A tryptophan on a strand, set among loops that carry hydrophobic, histidine and acidic side chains, marks the site on this target, a bacterial protein annotated as tRNA-(guanine-N1)-methyltransferase. The binder is a helical miniprotein of 88 residues. All structures and binding effects here are computed estimates, which only experiments could confirm.

Target sequence: MIPAYPLGVHILLARVDDSVYALSGKCIHMACPLYMGILKGDILTCPCHDWQYNIRTGEFLDAAELILEKYKLKSENGKLYILLTKEEPK

Starting binder: PPKGDPDSPAAQRLFAFIDRQRAFARELIRNGMNDPQVQLFRRLQEIAARSLREGEAPDSPRIQRLMEIIQTAHDEHRAALERHLANQ

Predicted structure:
């Protein structure tokens, strides 16, 4: 897992199998940096208070209503672009 | 059975616990503490209450973890409130 800060937005980049996911890099709980946590399988664990998320959906495992913001990725000519558009309804 | 009765004594005890957390969140707000962490504290209370009203068992592992999360948040916010009041 690696952090990214496009236009100052904290983003976590993580590869699971052959897919790359871009999520908010700050835990919903206390904004702890998620890149310092542990990713095992599909489960991302925050380092501060062990909040667990599904890396593919961003959902908090104990309350799926709480979702890390997801970002779309585009790869073009060997360059990776992060689309800073929100995927959740308003 | 995975479903519970929201009118059961066990569910009612958890609703009472949640109501006390709601009252404490209002105290935080009255003291000018309404940052995103306080808003999250309130949202967790609403999620837990809704789950119980919709029939999730009071002793389910998920409900128990939600109550532990709410209790931990309560303790953290109480310490923050004490520090806030000490600085006045």
């Amino acid at each position: 897992m690696i952090p990214a800060y496009p236009l100052g937005v904290h983003i976590l980049l993580a590869r699971v199998d052959d897919s790359v996911y871009a999520l908010s890099g700050k835990c919903i709980h206390m904004a702890c940096p998620l890149y310092m946590g542990i990713l095992k399988g599909d489960i991302l664990t925050c380092p501060c208070h062990d909040w667990q998320y599904n890396i593919r959906t961003g959902e908090f495992l104990d309350a799926a209503e709480l979702i890390l913001e997801k970002y779309k990725l585009k790869s073009e000519n060997g360059k990776l672009y992060i689309l800073l558009t929100k995927e959740e309804p308003k | 059975p995975p479903k519970g009765d929201p009118d059961s004594p066990a569910a009612q005890r958890l609703f009472a616990f949640i109501d006390r957390q709601r009252a404490f969140a209002r105290e935080l707000i009255r003291n000018g503490m309404n940052d995103p962490q306080v808003q999250l504290f309130r949202r967790l209370q609403e999620i837990a209450a809704r789950s119980l009203r919709e029939g999730e068992a009071p002793d389910s592992p998920r409900i128990q973890r939600l109550m532990e999360i709410i209790q931990t948040a309560h303790d953290e916010h109480r310490a923050a409130l004490e520090r806030h009041l000490a600085n006045q």

The binder meets the target's Trp51 and nearby loops with its second and third helices. Every edit is to the binder, and each mutant is built on and compared with the running best, initially the starting design.

The first mutant combines Leu40Tyr, Leu66Asp and Ile69Tyr. Leu40 lies against the target's Ile28, His29, Trp51 and Leu66, the binder's own Leu66 against target Asp62, and Ile69 against target Trp51 and Phe60. Predicted binding is far weaker, and no reliable binding position emerges. The tyrosines may crowd the hydrophobic patch, and the new aspartate may repel Asp62.

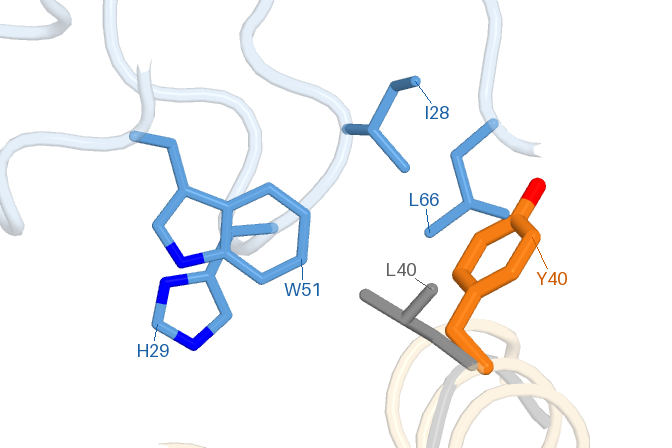
Leu40Tyr overlaid on the earlier pose near target Ile28, His29, Trp51 and Leu66, with the old side chain gray, the new one orange and target residues blue. Dashes in these pictures mark polar contacts in a single prediction; only those that persist from model to model count as bonds in the text.

Next come Arg43Gln and Pro61Ala. Arg43, in the second helix, hydrogen-bonds to the backbone of target Glu65 and touches target Leu66, while Pro61 has no lasting target contact. Computed binding is essentially unchanged, and neither edit is kept. Gln43 loses the hydrogen bond but still meets Leu66, suggesting that the bond is dispensable.

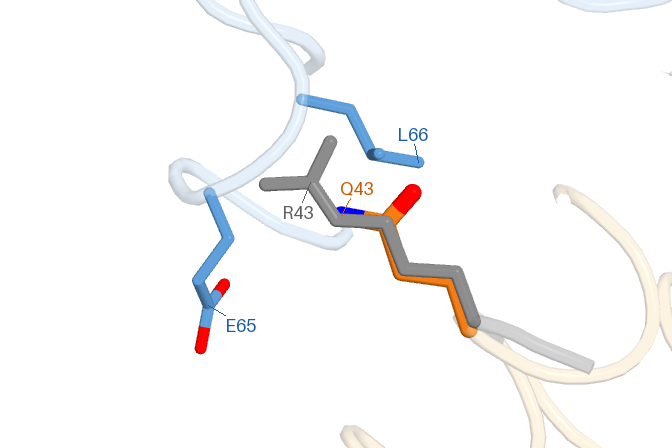
Arg43Gln beside target Glu65 and Leu66.

Arg43Met is paired with Arg62Tyr, replacing the arginines that hydrogen-bond to the backbone of target Glu65 and Asp62, respectively. The modelled interface deteriorates sharply, leaving the binder's placement uncertain. Since Arg43's bond seems dispensable, suspicion falls on the loss of Arg62 from the third helix, although methionine could also be at fault.

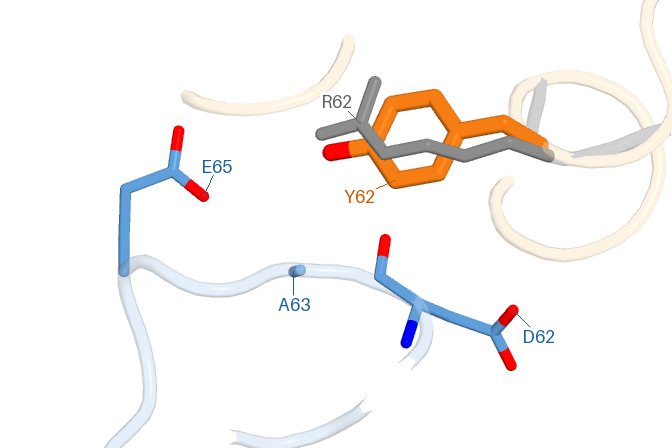
Arg62Tyr overlaid on the earlier pose near target Asp62, Ala63 and Glu65.

Leu40Ala, Leu44Ala and Arg50Leu all alter the second helix, where both leucines touch target Trp51 and Arg50 forms a salt bridge with target Glu65. This mutant scores far below the running best and has no dependable docked arrangement. Alanines probably leave the tryptophan poorly covered, and leucine cannot pair with a carboxylate.

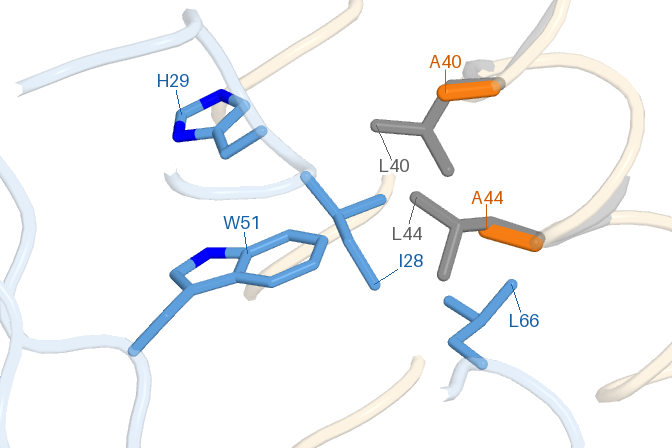
Leu40Ala and Leu44Ala overlaid on the earlier pose near target Ile28, His29, Trp51 and Leu66.

Leu40Lys changes the leucine over the hydrophobic patch, while Arg65His replaces a third-helix arginine salt-bridged to target Asp62. Computed binding goes down steeply, and the new contacts cannot be assigned with confidence. Burying a lysine's charge is likely costly, and the shorter, mostly neutral histidine is a poor substitute in an ion pair.

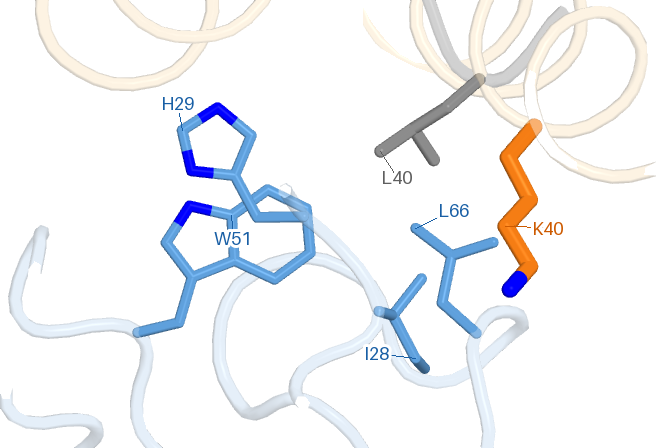
Leu40Lys with target Ile28, His29, Trp51 and Leu66.

Arg43Met now appears with Ile47Asn and Glu76Asn. Arg43 and Ile47 both contact target Glu65 and Leu66, Ile47 also meets Ala63, and Glu76 only grazes target His29 and His49. The modelled interaction gets much weaker, with no settled binding mode. A polar asparagine may spoil the packing at position 47, but its effect cannot be separated from the others.

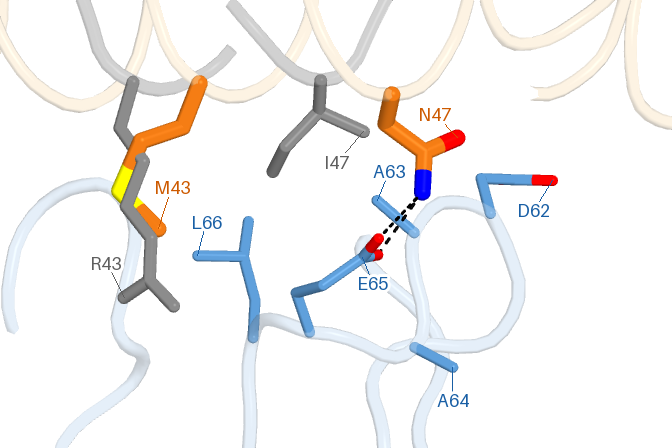
Ile47Asn and Arg43Met along target residues Asp62 to Leu66.

Another mutant carries Leu40His, Arg62Pro and Ile69Val, changing two residues that touch target Trp51 and the one bonded to the backbone of target Asp62. Predicted binding is much weaker and the docking is unresolved. Histidine adds polarity, valine shortens the reach, and proline cannot donate the hydrogen bond, so any of them could contribute.

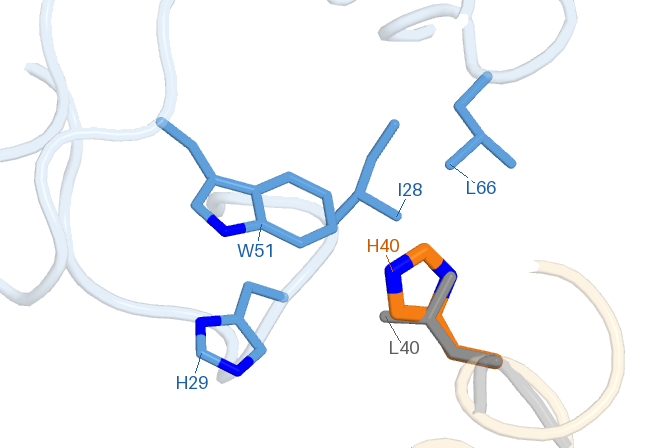
Leu40His overlaid on the earlier pose near target Ile28, His29, Trp51 and Leu66.

Ala48Leu and Ala73Ile enlarge alanines in the second and third helices, neither of which steadily touches the target. The modelled interface improves, and this mutant becomes the running best. Ile73 just reaches target His29, while Leu48 remains out of contact. The gain could come from that light touch or from better packing within the binder.

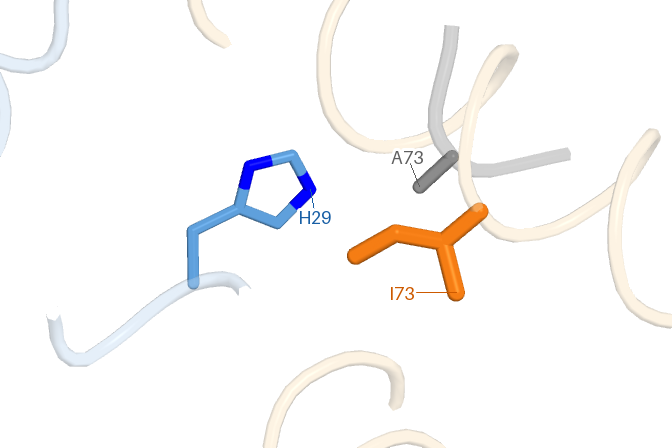
Ala73Ile beside target His29.

Arg62Asn and Arg65Tyr replace both arginines that rest on target Asp62, one bonding to its backbone and the other to its carboxylate. The mutant scores well below the running best, without a credible bound position. Neither replacement is positive, so the acidic loop probably loses its electrostatic complement.

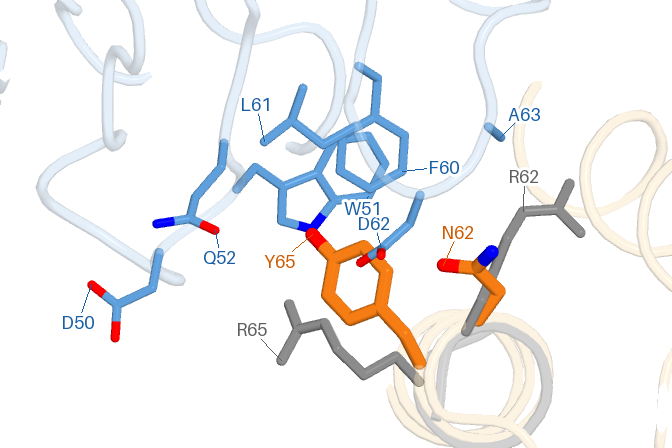
Arg62Asn and Arg65Tyr overlaid on the earlier pose near target residues including Trp51, Phe60 and Asp62.

Arg43Met and Arg62Lys revisit the arginines bonded to the backbone of target Glu65 and Asp62. Computed binding goes down a long way, and the placement is again uncertain. Lysine keeps the charge, so position 62 may need arginine's flat, hydrogen-bonding guanidinium group. However, every mutant containing Met43 has fared badly, and it may be responsible instead.

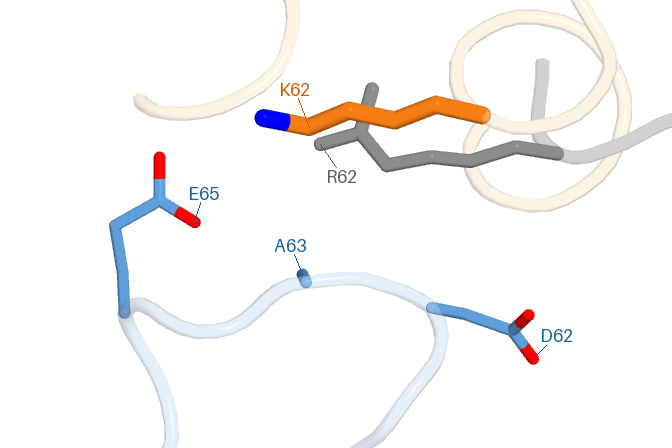
Arg62Lys near target Asp62, Ala63 and Glu65.

Gln37His, Arg43Gln and Met67Ala are made together. In the running best, second-helix Gln37 hydrogen-bonds to the backbone of target His29 and touches Met30, Arg43 meets target Glu65 and Leu66, and Met67 has no steady target partner. Predicted binding is stronger, and all three edits are carried forward.

His37 keeps the backbone bond and lies against both His29 and Met30, while Gln43 retains only the contact with target Leu66. Elsewhere, Leu44 gains contact with that same leucine, and Glu76 gains a hydrogen bond to His29. Arg43Gln made little difference in its earlier pairing, so closer engagement of His29 is a plausible explanation, though no edit is isolated.

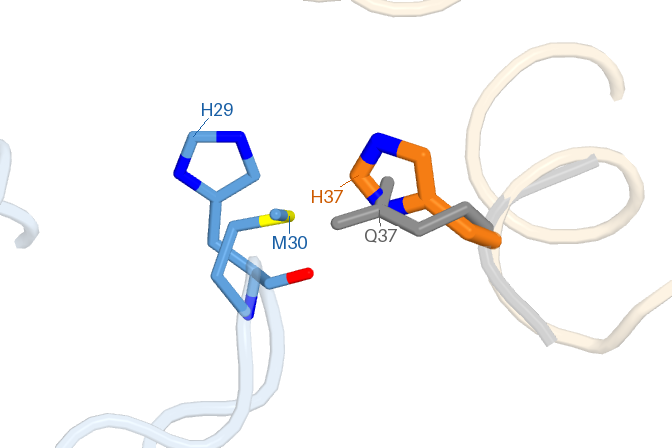
Gln37His with target His29 and Met30.

Ala23Glu, in the first helix, and His77Asn, in the third, change residues without lasting target contacts. The modelled interaction gets stronger, making this the new running best. Neither new side chain steadily touches the target, so the contacts do not explain the gain.

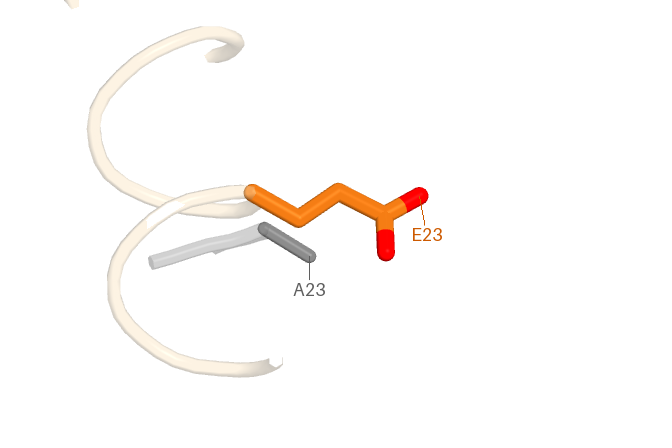
Ala23Glu, with no target residue close enough to be drawn.

Leu44Gln and Ile69Val alter the residues resting on target Leu66 and on target Trp51 and Phe60, respectively. The modelled interface deteriorates badly, and no trustworthy complex is found. Glutamine brings an amide to a nonpolar surface, and valine may fall short of the aromatic rings.

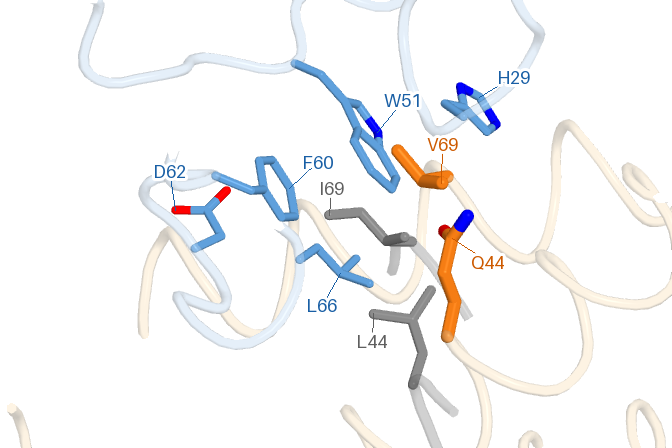
Ile69Val and Leu44Gln near target residues including Trp51, Phe60 and Leu66.

Arg62Gln and Leu66Thr change two third-helix residues that lie against target Asp62. Predicted binding is far weaker, with the binder's position left in doubt. Glutamine can donate hydrogen bonds but lacks arginine's charge and length, and the smaller threonine probably covers the loop less well.

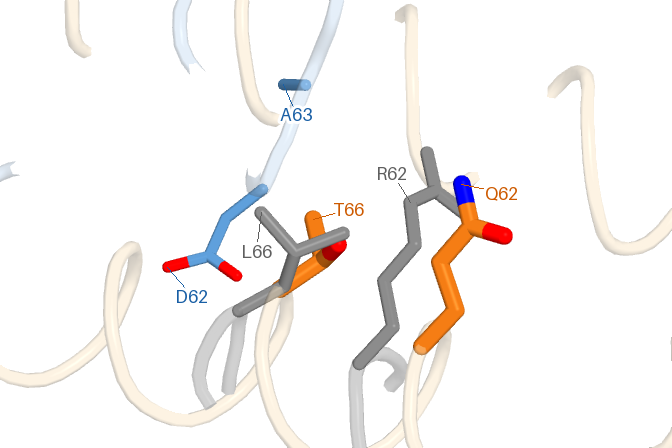
Arg62Gln and Leu66Thr beside target Asp62 and Ala63.

Leu44Trp and Leu66His put rings in place of the leucines touching target Leu66 and Asp62, respectively. Computed binding goes down sharply, and no binding mode is well supported. Tryptophan is hydrophobic but may be too bulky here, while histidine may lack the shape and nonpolar surface of leucine.

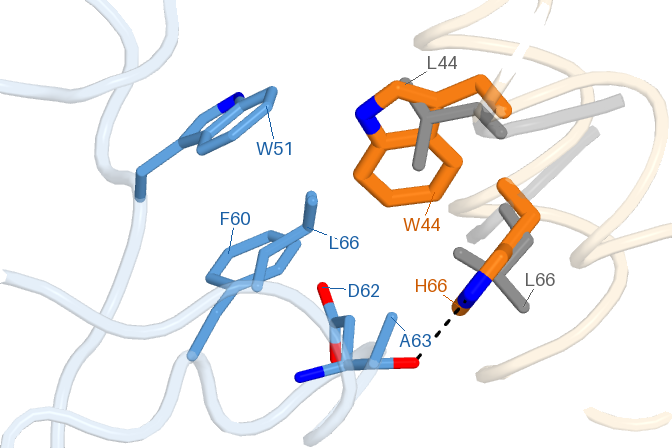
Leu44Trp and Leu66His near target residues including Trp51, Asp62 and Leu66.

Leu40His is combined with Arg50Lys. Leu40 now touches target Ile28, Trp51 and Leu66, and Arg50 still pairs with target Glu65. The mutant scores far below the running best. His40 keeps only the Ile28 contact, Lys50 forms no lasting salt bridge, and Arg62 stops packing against target Asp62. Losses in both the hydrophobic patch and the acidic loop probably account for the drop.

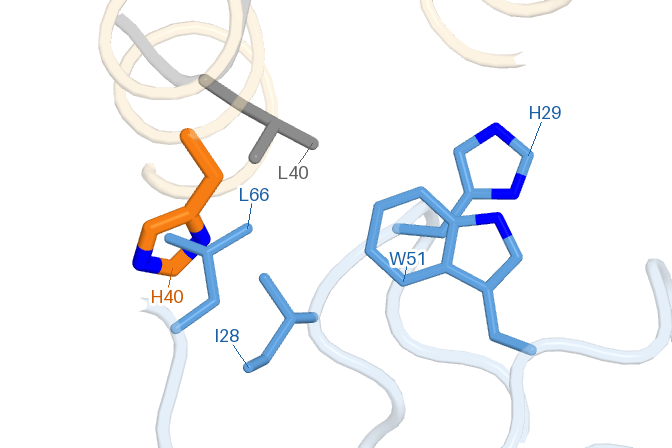
Leu40His with target Ile28, His29, Trp51 and Leu66.

The best design overall is therefore the mutant that added Ala23Glu and His77Asn, which also inherits Gln37His, Arg43Gln, Ala48Leu, Met67Ala and Ala73Ile. Its predicted binding is much stronger than the starting design's, and its interface is modelled with confidence.

Final binder: PPKGDPDSPAAQRLFAFIDRQREFARELIRNGMNDPHVQLFRQLQEILARSLREGEAPDSPRIQRLAEIIQTIHDENRAALERHLANQ

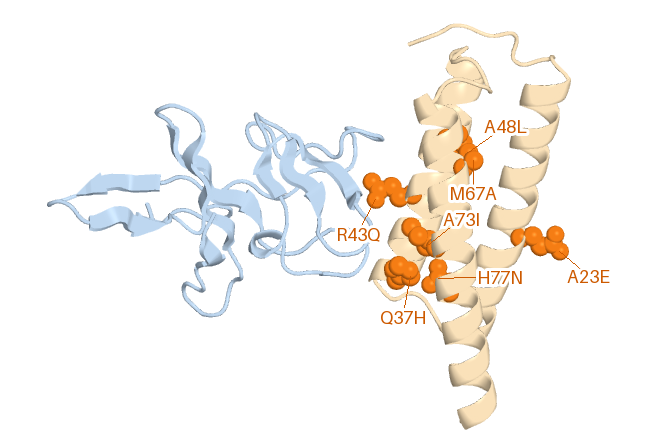
The final complex, with the target pale blue, the binder pale orange and side chains that differ from the start as orange spheres.

For this target, the predictions favor medium-sized aliphatic side chains over the hydrophobic patch. The binder's Leu40 covers target Ile28, Trp51 and Leu66, Leu44 adds to the contact with that leucine, and Ile69 meets Trp51 and Phe60. Along the acidic loop they favor arginines backed by nonpolar packing: binder Arg50 and Ile47 at target Glu65, and binder Arg62, Arg65 and Leu66 at target Asp62. Around target His29 they favor His37 and Glu76 for hydrogen bonding, with Ile73 packed alongside. Glutamine serves at binder position 43.

The predictions argue against making the aliphatic positions smaller, polar, charged or aromatic, against replacing those three arginines even with lysine where it was tried, and possibly against methionine at 43. Because edits always came in groups, these preferences are inferences from recurring patterns. The computed gains come from leaving the central contacts in place while changing the rim of the interface and residues beyond it.